Mutating a minibinder against a bacterial ACB domain-containing protein

The target is a bacterial ACB domain-containing protein: MSDTKKKFEAAAAAVLKAKKDPGSDMKLKLYAHYKQGTEGDVQGDKPGFTDFVNRAKYEAWAKLKGMSADDAQNAYIKLVDRITRE

The starting binder, and first incumbent, is: SEKEKLLKVYKSLFSSYRPEPSPSGSEIVNKFFEENKGTEKAKLMMEFVKLANEEYSLMDKIADNPDDEELKKKKEEAQKKIEEVVEKIFQ

Backbone model:
Amino acid sequence: MSDTKKKFEAAAAAVLKAKKDPGSDMKLKLYAHYKQGTEGDVQGDKPGFTDFVNRAKYEAWAKLKGMSADDAQNAYIKLVDRITRE
Amino acid sequence: SEKEKLLKVYKSLFSSYRPEPSPSGSEIVNKFFEENKGTEKAKLMMEFVKLANEEYSLMDKIADNPDDEELKKKKEEAQKKIEEVVEKIFQ
């Protein structure tokens, strides 16, 4: 397991235990970078208009299309670090 | 209640940092449209769906532009309208 992936997994565990709510905006960024870092580019069809939560998640992930797993994992680590520092 | 189920779906994005799927709102919304077809309540539900999509789009833009106070105002306005519409739907 690479050092980046090891840090990424530690960050994912840490954010689940964080007591402060980072806000809805940051939660969407965290989700998108996690998916890009673990699953790559967005998959499946864009959810319909009435499936508004999953549609928002899909669009946030889609914005990161082309980002490498390493870059997404590093971005995720930085986001979690900012949340846990605050 | 149907109100509680709808609000749980609407709020589910705000409660988790995890990659797990969120509950779909489509079943609740589509059932409501069928049951209230052609009524004011159906129009209010459509407005709710539009506002929810608008708010989530604004969340994404605010994350990229955290100093943009106009985007934050628009999000707060959408949230207020959502609360008002939900109350009207389920009165």
């Amino acid at each position: 397991m690479s050092d980046t992936k090891k840090k990424f997994e530690a960050a994912a565990a840490a954010v689940l235990k964080a007591k402060k709510d980072p806000g809805s905006d940051m939660k969407l960024k965290l989700y998108a970078h996690y998916k890009q870092g673990t699953e790559g580019d967005v998959q499946g069809d864009k959810p319909g208009f009435t499936d508004f939560v999953n549609r928002a998640k899909y669009e946030a992930w889609a914005k990161l299309k082309g980002m490498s797993a390493d870059d997404a994992q590093n971005a995720y680590i930085k986001l979690v670090d900012r949340i846990t520092r605050e | 209640s149907e109100k509680e189920k709808l609000l749980k779906v609407y709020k589910s994005l705000f409660s988790s940092y995890r990659p797990e799927p969120s509950p779909s709102g489509s079943e609740i919304v589509n059932k409501f449209f069928e049951e209230n077809k052609g009524t004011e309540k159906a129009k209010l539900m459509m407005e709710f769906v539009k506002l929810a999509n608008e708010e989530y789009s604004l969340m994404d833009k605010i994350a990229d532009n955290p100093d943009d106070e106009e985007l934050k105002k628009k999000k707060e306005e959408a949230q207020k309208k959502i609360e008002e519409v939900v109350e009207k739907i389920f009165q």

Nothing here is measured: structures and outcomes alike are computed predictions.

1. Would a design carrying P19F, F48Y and M59Y bind the target less well than the incumbent? Yes, it is predicted to bind far less well. In the incumbent, loop residue Pro19 rests against target Tyr34, while Phe48 and Met59 in helix 3 meet target Phe52 and Ser24. All three replacements are larger, so crowding is plausible, but the mutant cannot be placed reliably enough to tell.

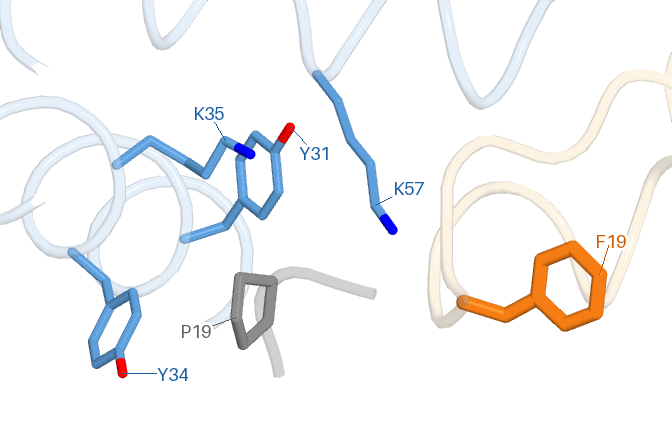
P19F is overlaid on the incumbent's pose near target Tyr31, Tyr34 and Lys35, with the old side chain gray, the new one orange and target residues blue. These views use one predicted model apiece and draw its polar contacts as dashes; the text follows the consensus of the predictions, so the two can differ.

2. Are S24H, G25H and K75Y together predicted to strengthen or weaken binding? They weaken it greatly, leaving no dependable model of the complex. Binder Ser24 normally hydrogen-bonds to target Asp51, and binder Lys75 bonds to target Ser24 and forms a salt bridge with Asp25. Tyrosine cannot supply that charge, and the histidines may be too bulky.

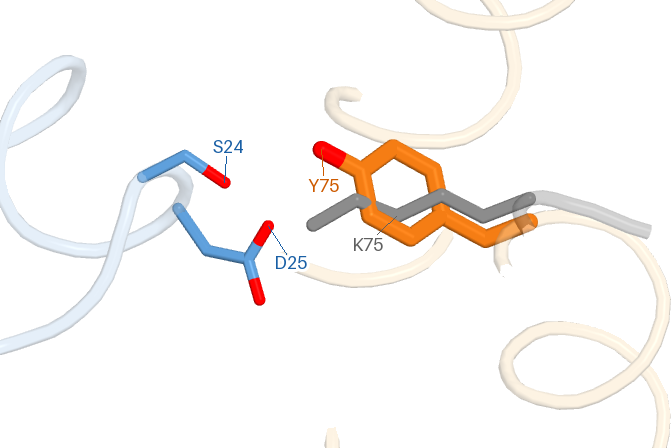
K75Y is overlaid on the incumbent's pose beside target Ser24 and Asp25.

3. Is the combination of S22G, A63E and D64H bad news for binding? Yes, predicted binding falls sharply. The incumbent's Ser22 touches target Val53 and hydrogen-bonds to Asn54 and Lys57; its Ala63 lies against target Asp25 and Lys29, and its Asp64 pairs with target Lys63. The new contacts are uncertain, but glycine may loosen the loop, and glutamate may repel target Asp25.

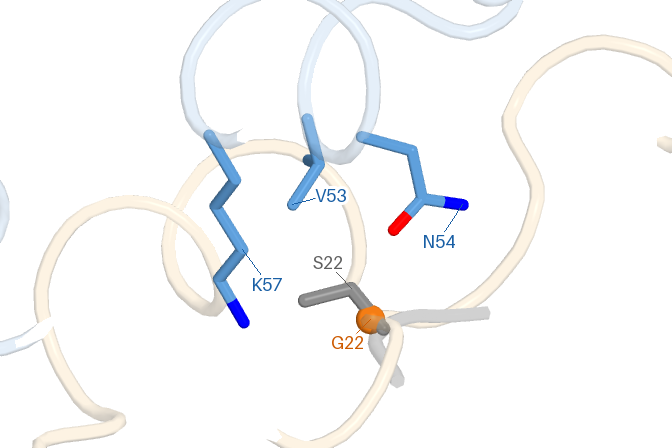
S22G is shown with target Val53, Asn54 and Lys57.

4. How do S12E, L13V and D64P alter the interaction with the target? The modelled interaction is greatly diminished, with no clear binding arrangement. In the incumbent's helix 1, Ser12 only grazes target Val53, whereas Leu13 nestles against target Leu28, Val53 and Lys57. Valine may not reach as far, and proline cannot keep the salt bridge to target Lys63.

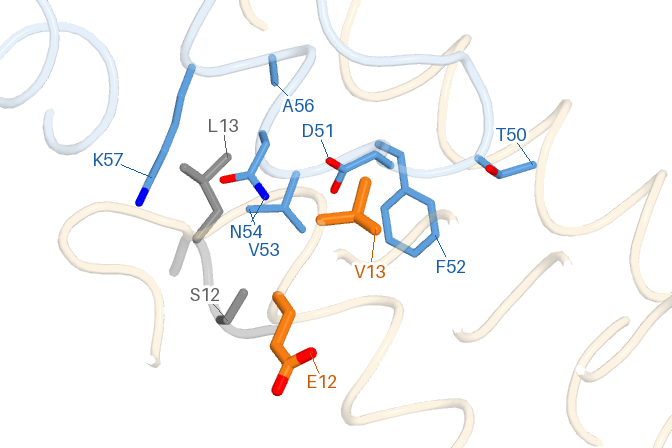
L13V and S12E are overlaid on the incumbent's pose near target Val53 and Lys57.

5. Can a design with Y10V, V49D and M59R out-bind the incumbent? No, it is predicted to fall far short. Binder Tyr10 and Val49 originally cover target Phe52 and Phe49, and binder Met59 meets target Ser24. No trustworthy complex emerges, but shrinking one side chain and charging another probably suits those nonpolar rings poorly.

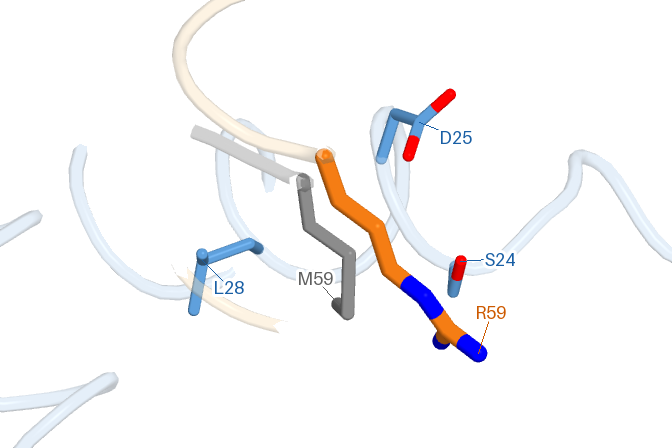
M59R is overlaid on the incumbent's pose beside target Ser24, Asp25 and Leu28.

6. Consider Y10F, G25P and A52L: do they raise, lower or preserve binding? They lower predicted binding steeply, and the binder's placement becomes uncertain. The incumbent's Tyr10 and Ala52 both contact target Phe52, while its Gly25 skims target Thr50 and Asp51. Leucine could crowd the ring, and proline could constrain the start of helix 2.

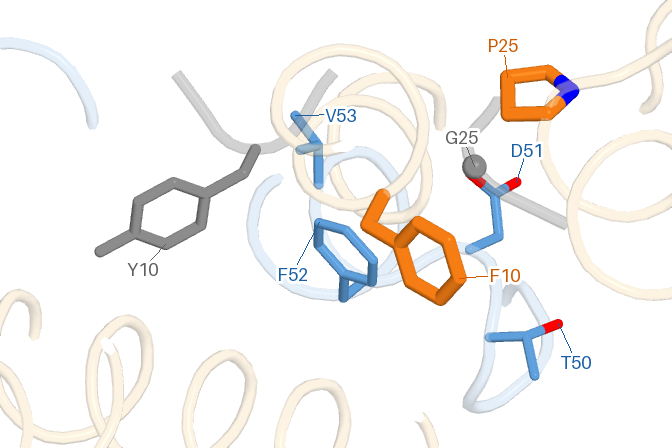
G25P and Y10F are overlaid on the incumbent's pose near target Thr50, Asp51 and Phe52.

7. Would R18L, E20G and F48M make the design bind less well than the incumbent? Yes, far less well in the prediction, which offers no reliable new contacts. In the incumbent's loop, Arg18 leans on target Leu16 and the Glu20 backbone bonds to target Lys57. Glycine could make that backbone too mobile, while methionine removes an aromatic partner of target Phe52.

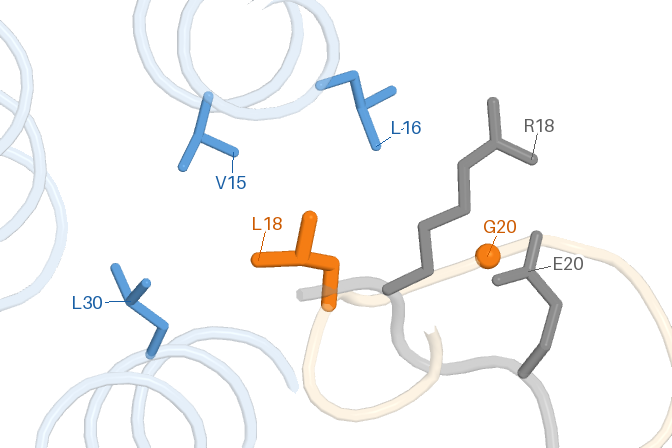
R18L and E20G are shown with target Val15, Leu16 and Leu30.

8. Are Y17F, V29P and Y56M predicted to strengthen or weaken binding? They weaken it severely, leaving the docking unresolved. Binder Tyr17 originally sits among target Val15, Pro22, Lys27 and Leu30, binder Val29 against target Thr50, and binder Tyr56 across target Phe52, Val53 and Ala56. Proline may disrupt helix 2, and methionine may cover that last nonpolar patch less fully than a ring.

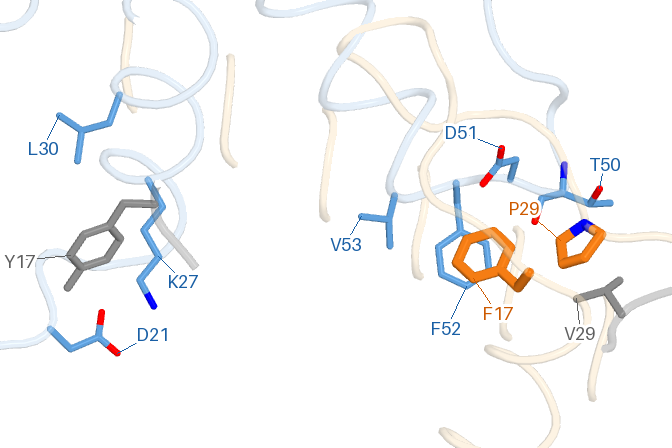
Y17F and V29P are overlaid on the incumbent's pose near target Lys27, Leu30 and Thr50.

9. Do A52L, D60E and A63T spell trouble for binding? Yes, computed binding is much poorer. These helix 3 positions normally meet target Phe52, Lys63, and Asp25 with Lys29, respectively. Glutamate keeps the charge that pairs with target Lys63, but every replacement adds bulk. Without a credible complex, a shortage of room remains an inference.

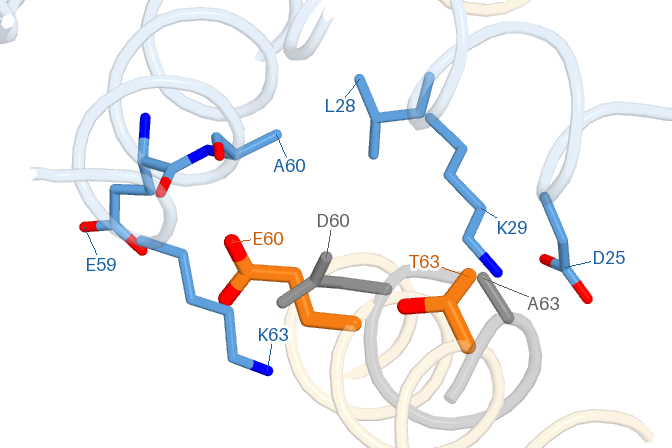
D60E and A63T are shown with target Asp25, Lys29 and Lys63.

10. What do R18V and P19N do to the interaction? They leave its predicted strength about the same, so the incumbent stays. Binder Val18 contacts target Tyr31 where arginine contacted Leu16, and binder Asn19 keeps proline's contact with target Tyr34. This part of the loop appears to accept quite different side chains.

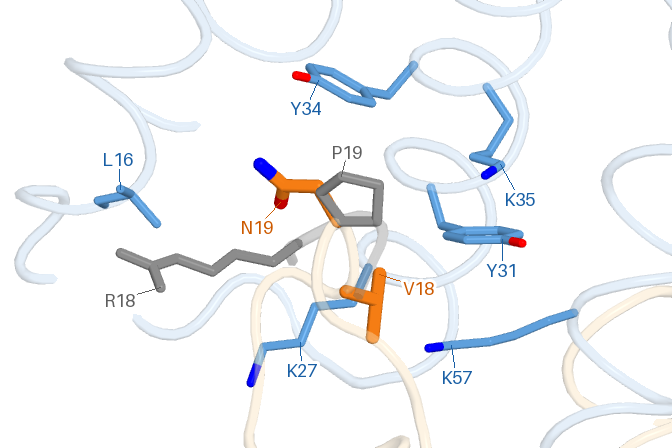
R18V and P19N are shown with target Leu16, Tyr31 and Tyr34.

11. Can the design with Y17L, S26A and K75M bind more tightly than the incumbent? No, it is expected to bind far more weakly, and its position on the target is unclear. Binder Ser26 normally hydrogen-bonds to target Thr50 and the Asp51 backbone, using a hydroxyl that alanine lacks. Methionine forfeits the salt bridge to target Asp25, and leucine replaces the ring beside target Pro22. Any of these could contribute.

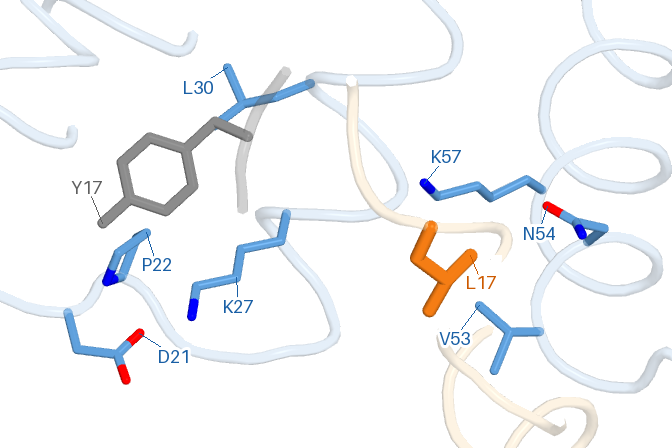
Y17L is overlaid on the incumbent's pose near target Pro22, Lys27 and Leu30.

12. Take S24H and K75Y alone: do they raise, lower or preserve binding? They lower predicted binding drastically, again without a convincing complex. The loss in design 2 therefore does not require G25H. Disturbing binder Ser24's bond to target Asp51, binder Lys75's bonds to target Ser24 and Asp25, or both, may be enough.

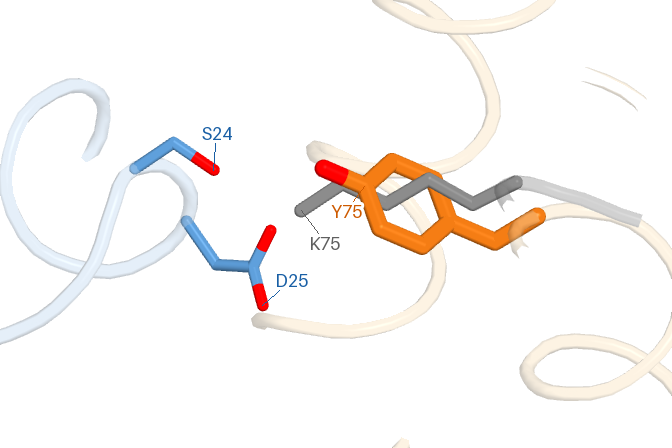
K75Y is superimposed on the incumbent's pose next to target Ser24 and Asp25.

13. Would a design with G25S and M59I bind less well than the incumbent? No, it is predicted to bind far better, and it becomes the incumbent, carrying both mutations forward. Where glycine hardly reached the target, binder Ser25 hydrogen-bonds to the backbones of target Thr50 and Phe52, rests against Phe52, and bonds through its own backbone to Asp51. Binder Ile59 extends methionine's contact with target Ser24 to Asp25 and Leu28. Binder Ser26 also gains a backbone bond to target Thr50, while binder Val9 leaves target Phe52. A small hydroxyl group and a branched hydrophobe each seem to fit, though neither can take sole credit.

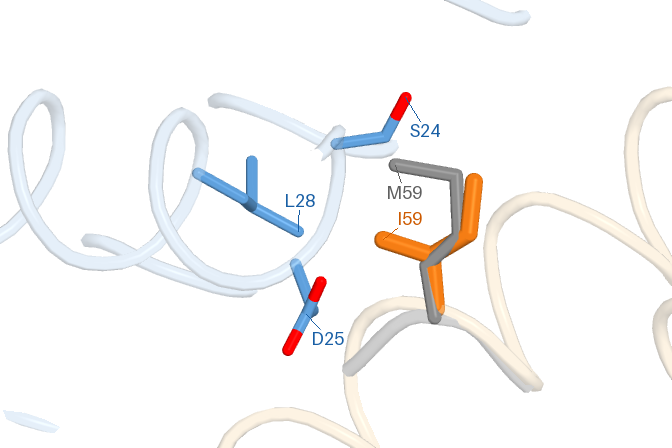
M59I is shown with target Ser24, Asp25 and Leu28.

14. Are S12N and F14L predicted to strengthen or weaken binding? Neither; it stays about the same, and the mutations are not kept. Binder Asn12 makes no lasting contact, while binder Leu14 touches target Lys27, Leu28 and Lys57 but lacks Phe14's backbone bond to Lys27. Binder Pro19 gains a backbone bond to target Lys35, and binder Leu13 loses target Lys57. The gains and losses may cancel.

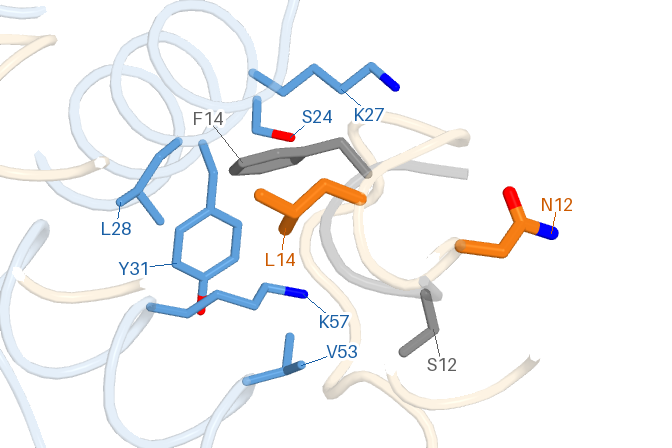
F14L and S12N are shown with target Lys27, Leu28, Val53 and Lys57.

15. Is pairing R18P with I59M bad news for binding? Yes, predicted binding drops, and the incumbent stands. Binder Pro18 gives up target Leu16 and only brushes Tyr31, while binder Met59 keeps target Ser24 but loses Asp25 and Leu28. Binder Tyr17 picks up target Leu16 and binder Lys75 gains a salt bridge to target Asp25, apparently without compensating. This fits a preference for isoleucine at 59, although proline may share the blame.

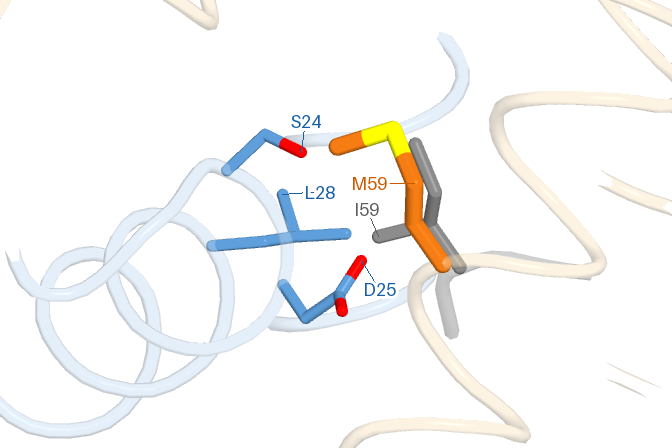
I59M is shown with target Ser24, Asp25 and Leu28.

16. How do Y10S and Y56R change the interaction? It is strongly diminished in the prediction, and no bound arrangement can be trusted. Both binder tyrosines lie against target Phe52 in the incumbent, with Tyr56 also covering target Val53 and Ala56. A small serine and a charged arginine probably make poor partners for this hydrophobic surface.

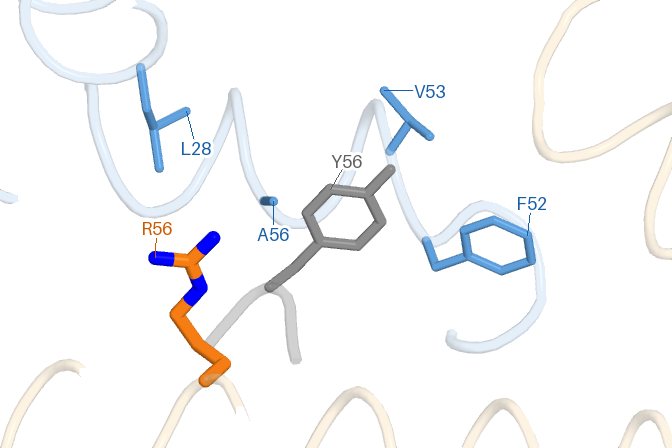
Y56R is overlaid on the incumbent's pose near target Phe52, Val53 and Ala56.

17. Can a design bearing Y10W, S24K and V49H out-bind the incumbent? No, its computed binding lags far behind. The incumbent's Tyr10 meets target Phe52, its Ser24 bonds to target Asp51, and its Val49 touches target Phe49 and Thr50. The new geometry is undetermined, but larger side chains may overfill this region, even though lysine could attract target Asp51.

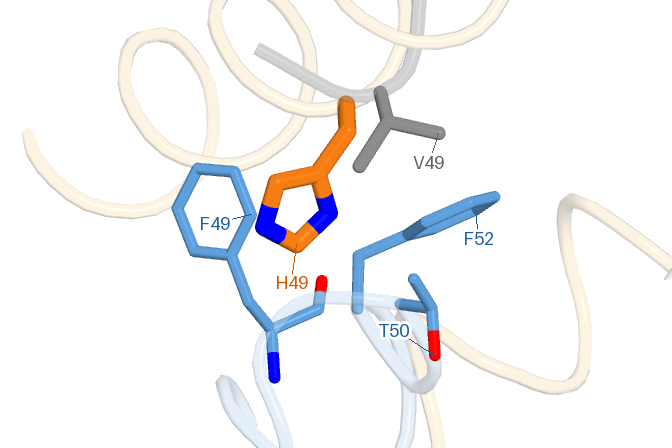
V49H is overlaid on the incumbent's pose near target Phe49, Thr50 and Phe52.

18. Consider F14E, S15E and Y17N: do they raise, lower or preserve binding? They raise predicted binding, and all three are kept. Binder Glu14 retains the backbone bond to target Lys27 and adds a hydrogen bond to target Ser24. Binder Glu15 just reaches target Lys27, where serine had no steady partner, and binder Asn17 trades tyrosine's broad packing for a bond to the backbone of target Val15. Binder Leu13 gains target Ser24 and Lys27 while losing Lys57. The new hydrogen bonds and negative charge near target Lys27 may help, but their contributions cannot be separated.

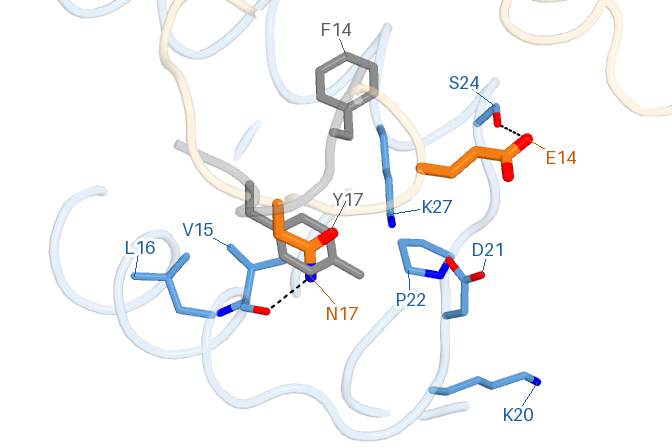
Y17N and F14E are shown with target Val15, Ser24 and Lys27.

The best design overall carries F14E, S15E, Y17N, G25S and M59I, and is predicted to bind far better than the starting binder: SEKEKLLKVYKSLEESNRPEPSPSSSEIVNKFFEENKGTEKAKLMMEFVKLANEEYSLIDKIADNPDDEELKKKKEEAQKKIEEVVEKIFQ

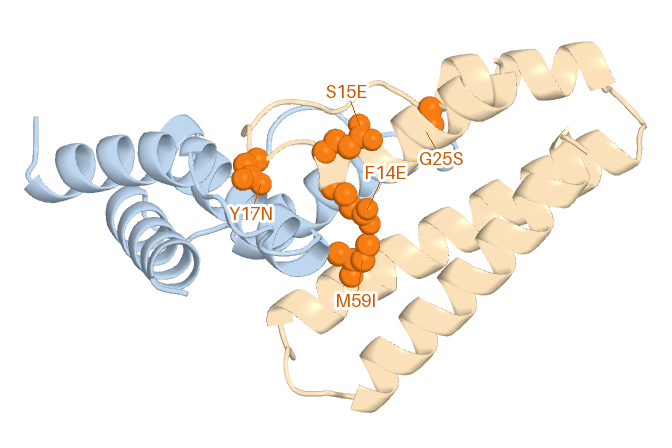
The final complex shows the target in pale blue and the binder in pale orange, with side chains that differ from the start as orange spheres.

The predictions favor a binder that surrounds target Phe49, Phe52 and Val53 with aromatic and compact nonpolar side chains, here Tyr10, Phe48, Val49, Ala52 and Tyr56. Alongside these, they favor small hydrogen-bonding residues: binder serines 22, 24, 25 and 26 engage the target stretch from Thr50 to Lys57.

Around target Ser24 to Leu28, the favored combination is hydrophobic packing from binder Leu13 and Ile59 with polar contact from Glu14, while binder Asp60 and Asp64 complement target Lys63. Binder positions 14 and 17 need not be aromatic, and 18 and 19 tolerate some variation.

The predictions argue against charge or extra bulk beside the target's phenylalanines, replacing the serines, and proline within binder helices. Because every design changes several residues at once, these cautions rest on combinations rather than on any single mutation.